User: The target is a response regulator from Cytophagales, possibly just one domain of it, and the binder is a 64-residue minibinder.

Target sequence: MPSSNRLLNSPSLQRKISVFIVDDDEDDRQFIHRAFQNVGAKHQIVQFEDGEQLMESLIGRSDSAEKIARCALIILDVNMHRMSGIEVLNAIKSNDLLKHIPTVMLSTSIEEDLVQTAYQMGANGYLQKPNLMDDYNHLVISMQACFLEVPSVRWSTLV

Starting binder: ERERLREEIEKNIEKLKKEKEEIKETKKEKEEEKGGDDDDSSNSILWMYDPFIDILRKMLRELQ

The two are predicted to dock like this:
Amino acid sequence: MPSSNRLLNSPSLQRKISVFIVDDDEDDRQFIHRAFQNVGAKHQIVQFEDGEQLMESLIGRSDSAEKIARCALIILDVNMHRMSGIEVLNAIKSNDLLKHIPTVMLSTSIEEDLVQTAYQMGANGYLQKPNLMDDYNHLVISMQACFLEVPSVRWSTLV
Amino acid sequence: ERERLREEIEKNIEKLKKEKEEIKETKKEKEEEKGGDDDDSSNSILWMYDPFIDILRKMLRELQ
């Protein structure tokens, strides 16, 4: 009497979570990306050089809805050449399709007035950029604990 | 299942508090070995833990 095995390798296509990094400094983008790799992150990391590139990717494209739905976190540099991070933050939080995405600002320095402005505009965090790779690892662990491992994203998918 | 989520959030809060304390202790020990006094500018990474802990606490309250 043969016993049947359960189906093997029916790949469960789970929605892949992505994290967007928006920063005009390639080295800073790579430090953040490597930090996610160092901590064993399994989500997709997508890098953008500026706010225009980000918005062009997210708005008016045939895959925009999917990209938006998969994005669990935007890590946004404050000091960028073309559009400042504050201008990008305003664009994100003024858009009904994007404003739900958690957005954490990174800056080389902390100015109290700018921090207050960012939070008033809907930023979910505002932090100083680390100088050391180990500190980037700690930063990413904290972001994972807050936004990627815990229920703000899961609650939206649970209903 | 709401209780499982609450426990996970609480675990992550304690994880971040512990990491903050460990970094604080490590930086204090390094300062004593070097005799330096520039600790105030190098504490920027410690500053980030409180906002994230506060976010997790808000989530925990919303699960109540």
């Amino acid at each position: 009497m043969p016993s049947s095995n359960r189906l093997l390798n029916s790949p469960s296509l789970q929605r892949k979570i992505s994290v967007f990094i928006v920063d005009d400094d390639e080295d800073d983008r790579q430090f953040i990306h490597r930090a996610f790799q160092n901590v064993g992150a399994k989500h997709q990391i997508v890098q953008f050089e500026d706010g225009e590139q980000l918005m062009e990717s997210l708005i008016g494209r045939s895959d925009s809805a999917e990209k938006i739905a998969r994005c669990a976190l935007i890590i946004l540099d404050v000091n960028m050449h073309r559009m400042s991070g504050i201008e990008v933050l305003n664009a994100i939080k003024s858009n009904d399709l994007l404003k739900h995405i958690p957005t954490v600002m990174l800056s080389t320095s902390i100015e109290e007035d700018l921090v207050q402005t960012a939070y008033q505009m809907g930023a979910n965090g505002y932090l100083q950029k680390p100088n050391l790779m180990d500190d980037y690892n700690h930063l990413v662990i904290s972001m994972q604990a807050c936004f990627l491992e815990v229920p703000s994203v899961r609650w939206s998918t649970l209903v | 299942e709401r209780e499982r989520l609450r426990e996970e959030i609480e675990k992550n809060i304690e994880k971040l508090k512990k990491e903050k304390e460990e970094i604080k202790e490590t930086k204090k020990e390094k300062e004593e070995e070097k005799g330096g006094d520039d600790d105030d500018s190098s504490n920027s990474i410690l500053w980030m833990y409180d906002p994230f802990i506060d976010i997790l606490r808000k989530m925990l309250r919303e699960l109540q």

Where is the site?

Model: It lies toward the target's C-terminus and takes in helix, strand and loop residues. Every structure and binding outcome here is computed, and none is measured.

User: Each mutant is compared with the reference, the best binder so far, beginning with the starting sequence. Does binding survive E19K, M48E and L56I intact?

Model: No, it is predicted to weaken. Binder helix 1 has a charge reversed, while helix 2 trades a greasy methionine for an acid and a leucine for its isomer. Neither design has a reliable placement on the target, so contacts cannot explain the decline.

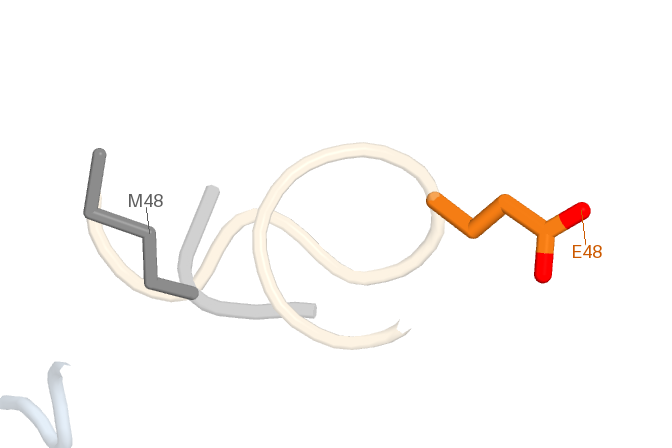
M48E, with the old binder overlaid on the new pose and no target residue near enough to draw; close-ups show old side chains gray, new ones orange and target residues blue. Dashes in these pictures mark polar contacts in a single prediction; the discussion ignores those that don't recur across predictions.

User: After G35D, does the binder attach better?

Model: No, it is expected to attach about as before. A flexible glycine in the binder's loop becomes an acid, and the pose stays uncertain.

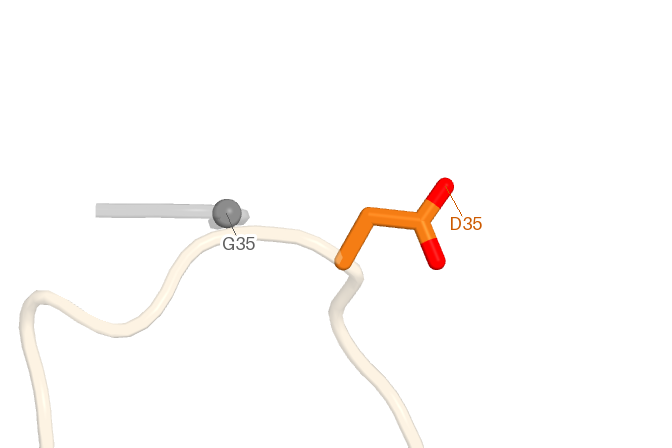
G35D, with no target residue near enough to draw.

User: Imagine a mutant differing only by M48L, Y49W and L56I. How does its affinity compare?

Model: Predicted affinity is lower than the reference's. These helix 2 swaps keep hydrophobic character but alter shape. Without a dependable pose, the cause is unclear.

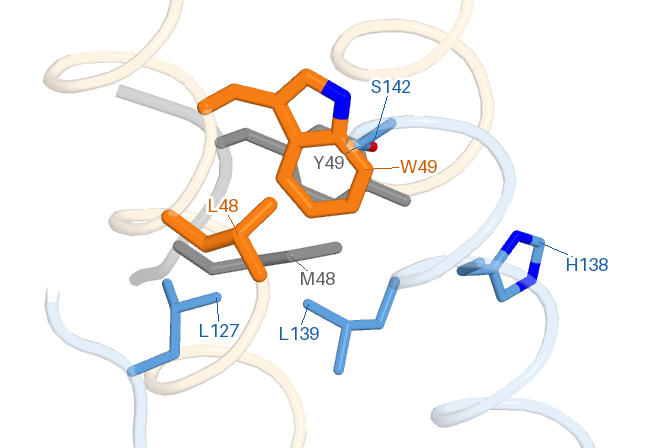
M48L and Y49W, with target L127, H138, L139 and S142.

User: Would the mutant with E8D, F52I and L63I be preferred?

Model: No, neither is predicted to bind better. Helix 1 gets a shorter acid, and helix 2 loses a ring and reshapes a leucine. With both placements uncertain, the tie says little about these positions.

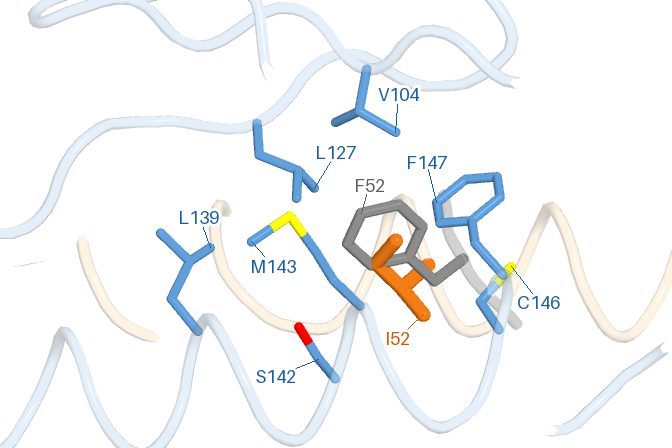
F52I, with target V104, L127, L139, S142, M143, C146 and F147.

User: With R2W, I9E and M59Y, should we expect improvement?

Model: No, expect a decline. Aromatics enter near both ends of the binder, and an acid replaces a hydrophobic residue in helix 1. There are no trustworthy contacts to explain it.

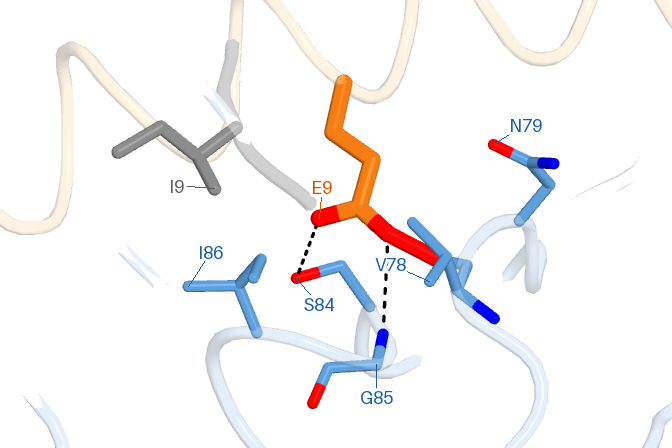
I9E, with the old binder overlaid on the new pose, and target V78, N79, S84, G85 and I86.

User: Gain, loss or no change from I9G, M48I and L56W?

Model: A predicted loss. Glycine tends to destabilize a helix, and the other swaps add branching and bulk, but the unresolved pose leaves the cause open.

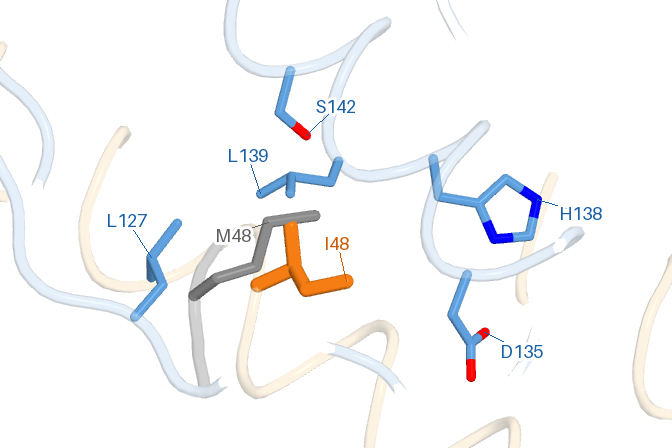
M48I, with target L127, D135, H138, L139 and S142.

User: Does binding hold up under L5K, I23F and L63I?

Model: Yes, the prediction is about the same. Helix 1 gains a charge and a ring, and helix 2 a leucine isomer. No convincing pose emerges, so the starting binder remains the reference.

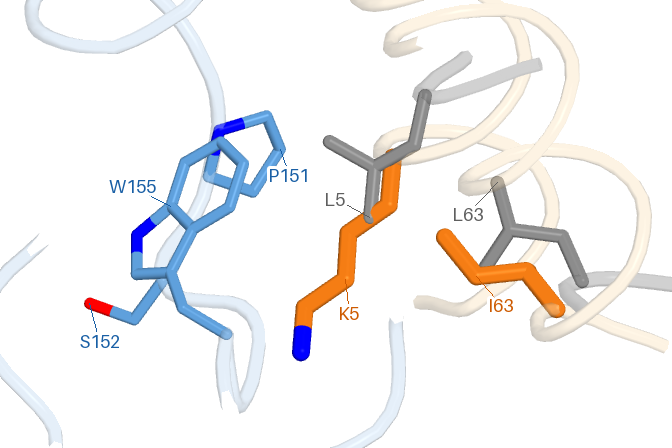
L5K and L63I, with target P151, S152 and W155.

User: Does the binder attach better after E8Q, I45L and M59K?

Model: Yes, it is predicted to attach better, and a credible pose appears. On binder helix 2, L45 rests against target D135 and H138, while K59 hydrogen-bonds to the backbone of target C146 and V150. Lysine can donate such bonds to carbonyls, which methionine cannot. On helix 1, Q8 only grazes target E149 and V150. The swaps share the credit, and this mutant becomes the reference.

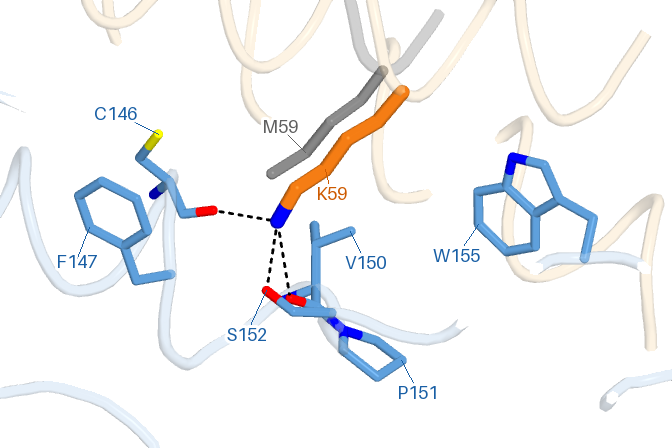
M59K, with target C146, F147, V150, P151, S152 and W155.

User: Picture that reference with M48L, F52Q and K59L. How does affinity compare?

Model: It is predicted to be lower, and the pose becomes uncertain again. In the reference, binder M48 lies against target L127 and L139, and binder F52 nestles among target L127, S142, M143, C146 and F147. Glutamine probably suits that largely hydrophobic patch poorly, and leucine cannot make K59's side-chain hydrogen bonds, though no swap is isolated.

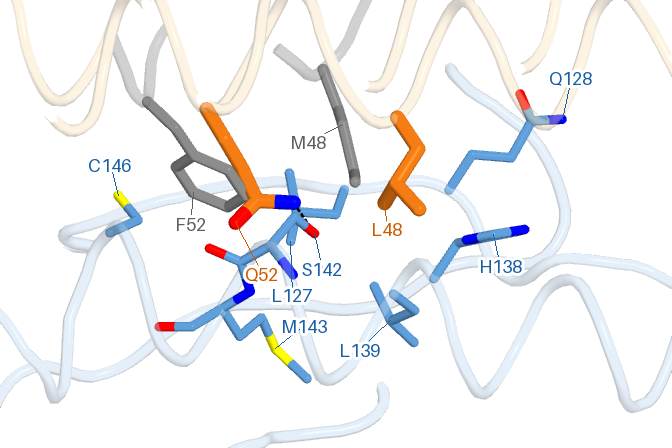
F52Q and M48L, with target L127, Q128, H138, L139, S142, M143 and C146.

User: Would the mutant with I9V, S41R and P51F be preferred?

Model: Yes, it is predicted to bind far better. Binder S41 and P51, both in helix 2, make no lasting contact. Now R41 lies along target L132 and forms a salt bridge with D135, and F51 covers the target strand at G125 and L127. Removing proline may also steady the helix. V9 keeps isoleucine's contact with target V150. Elsewhere, binder Y49 gains contact with target H138, and binder L56 with target A145. All three swaps carry forward into the new reference.

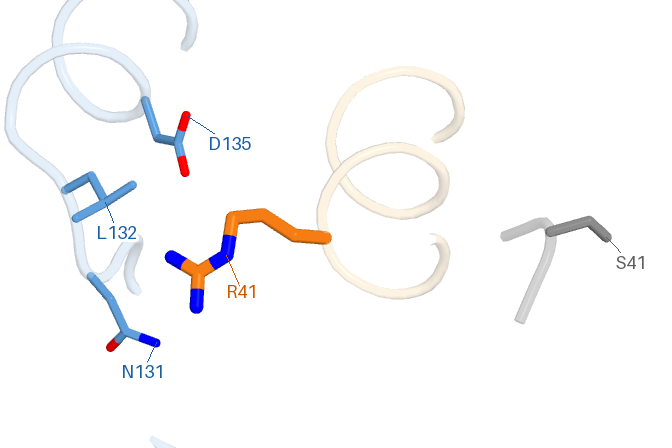
S41R, with the old binder overlaid on the new pose, and target N131, L132 and D135.

User: Should we expect improvement from M48Q, Y49W and F51V?

Model: No, expect a decline. Binder Q48 keeps target L127 and hydrogen-bonds to the backbone of Q128, but gives up methionine's contacts with H138 and L139. Binder W49 still touches target H138 without tyrosine's hydrogen bond, and the smaller V51 keeps target L127 but not G125. Although binder W47 picks up target I110, binder R41 loses target L132 and its salt bridge, and binder L45 loses target H138. The new contacts apparently fail to cover these losses.

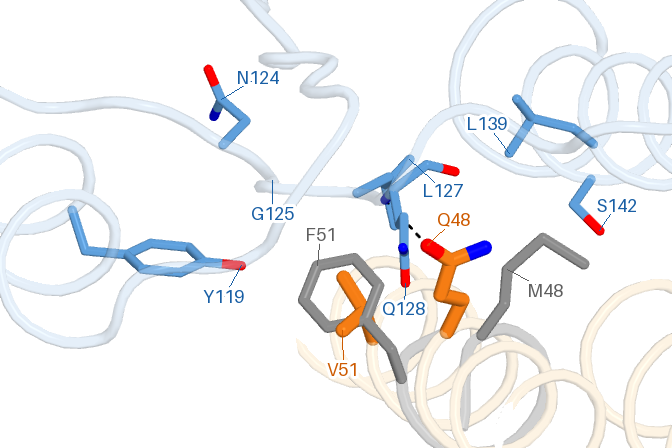
M48Q and F51V, with target Y119, N124, G125, L127, Q128, L139 and S142.

User: Gain, loss or no change from E1M, V9I and R41I?

Model: A large predicted loss. Binder position 1 has no stable contact either way, and position 9 still meets target V150. I41, however, merely brushes target N131 and D135, without arginine's salt bridge or its contact with L132. Binder L56 also leaves target A145. Losing the arginine is the likeliest cause, though it is not tested alone.

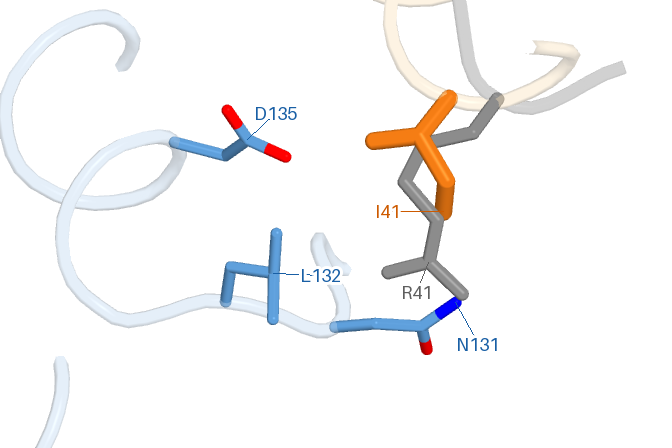
R41I, with target N131, L132 and D135.

User: Does binding survive F51W intact?

Model: No, it is predicted to weaken sharply. Binder F51 covers target G125 and L127, whereas tryptophan sits against N124 and G125. Binder W47 loses target L127 too. This single swap suggests that the larger ring cannot settle where phenylalanine does.

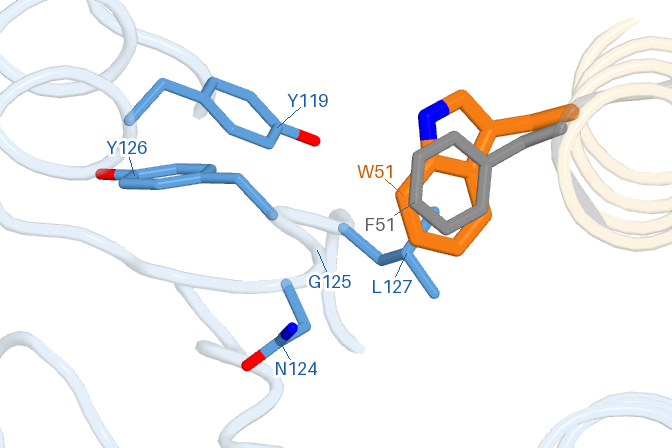
F51W, with target Y119, N124, G125, Y126 and L127.

User: Is attachment better after I23N, L45E and K59I?

Model: No, it is predicted to be far worse. Binder position 23, in helix 1, only skims target H138 either way. E45 loses leucine's contact with H138 and puts a negative charge beside target D135, probably causing repulsion. I59 trades lysine's backbone hydrogen bonds for hydrophobic contact with target V153, W155 and L158. Binder I55 also reaches target W155, but binder M48 and L56 lose target L127 and A145, respectively. The blame cannot be divided among the swaps.

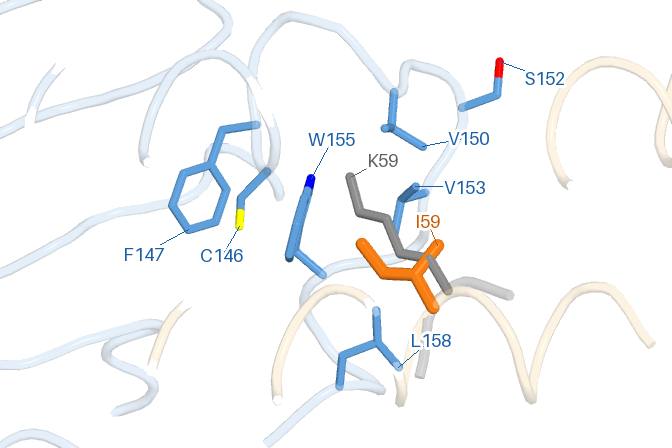
K59I, with target C146, F147, V150, S152, V153, W155 and L158.

User: Imagine changing only E19Y. How does affinity compare?

Model: Predicted affinity is higher. On binder helix 1, E19 makes only glancing contact with target H138 and I141, whereas tyrosine settles against I141. A ring plausibly covers that hydrophobic side chain better than a carboxylate does. This mutant becomes the reference.

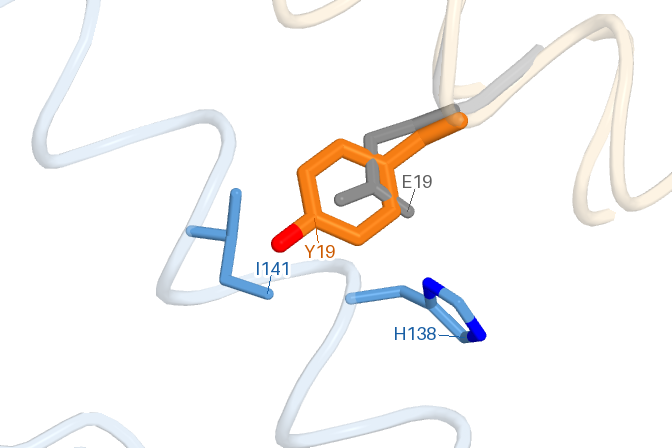
E19Y, with target H138 and I141.

User: Would the F51E mutant be preferred?

Model: No, the reference is predicted to bind better. Binder E51 gains a hydrogen bond to target Y119 and keeps L127, but loses G125. That bond apparently does not repay losing the ring and bringing a charge against a hydrophobic residue.

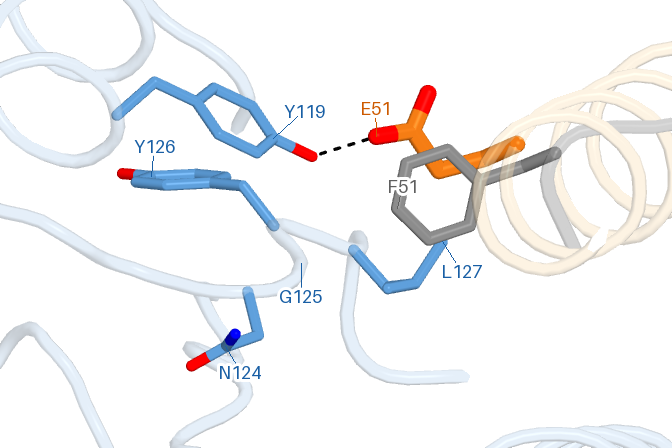
F51E, with target Y119, N124, G125, Y126 and L127.

User: Which design is best overall?

Model: The one carrying E8Q, I9V, E19Y, S41R, I45L, P51F and M59K. It is predicted to bind far better than the start, with a confidently modelled interface.

Final binder: ERERLREQVEKNIEKLKKYKEEIKETKKEKEEEKGGDDDDRSNSLLWMYDFFIDILRKKLRELQ

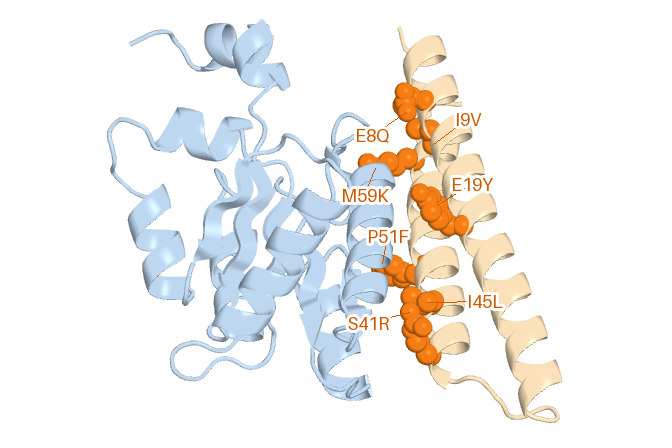
The final complex, with the target pale blue, the binder pale orange and side chains that differ from the start as orange spheres.

User: What does this target want from a binder?

Model: The predictions favor a hydrophobic face on binder helix 2, with polar anchors at either end. M48 and F52 cover target L127 and L139, and F52 extends to S142, M143 and C146. Binder W47 and F51 also meet target L127, while binder I55 and L56 meet target C146. Single swaps support phenylalanine at 51 over tryptophan or glutamate.

At one end, binder R41 pairs with target D135. Nearby, binder L45 and Y49 flank target H138, the tyrosine adding a hydrogen bond. At the other end, binder K59 bonds to the backbone of target C146 and lies against W155. Support for these choices comes from combined swaps, so it is less certain.

On helix 1, the predictions favor tyrosine over glutamate at 19, facing target I141. Binder V9 and L16 add hydrophobic contact with target V150 and A145, respectively, and binder N12 and K15 make polar bonds to target E149.

The predictions argue against extra bulk or an acid at binder position 51 and, more tentatively, against glutamine at 48 or 52, an acid beside target D135, or hydrophobic replacements for binder R41 and K59.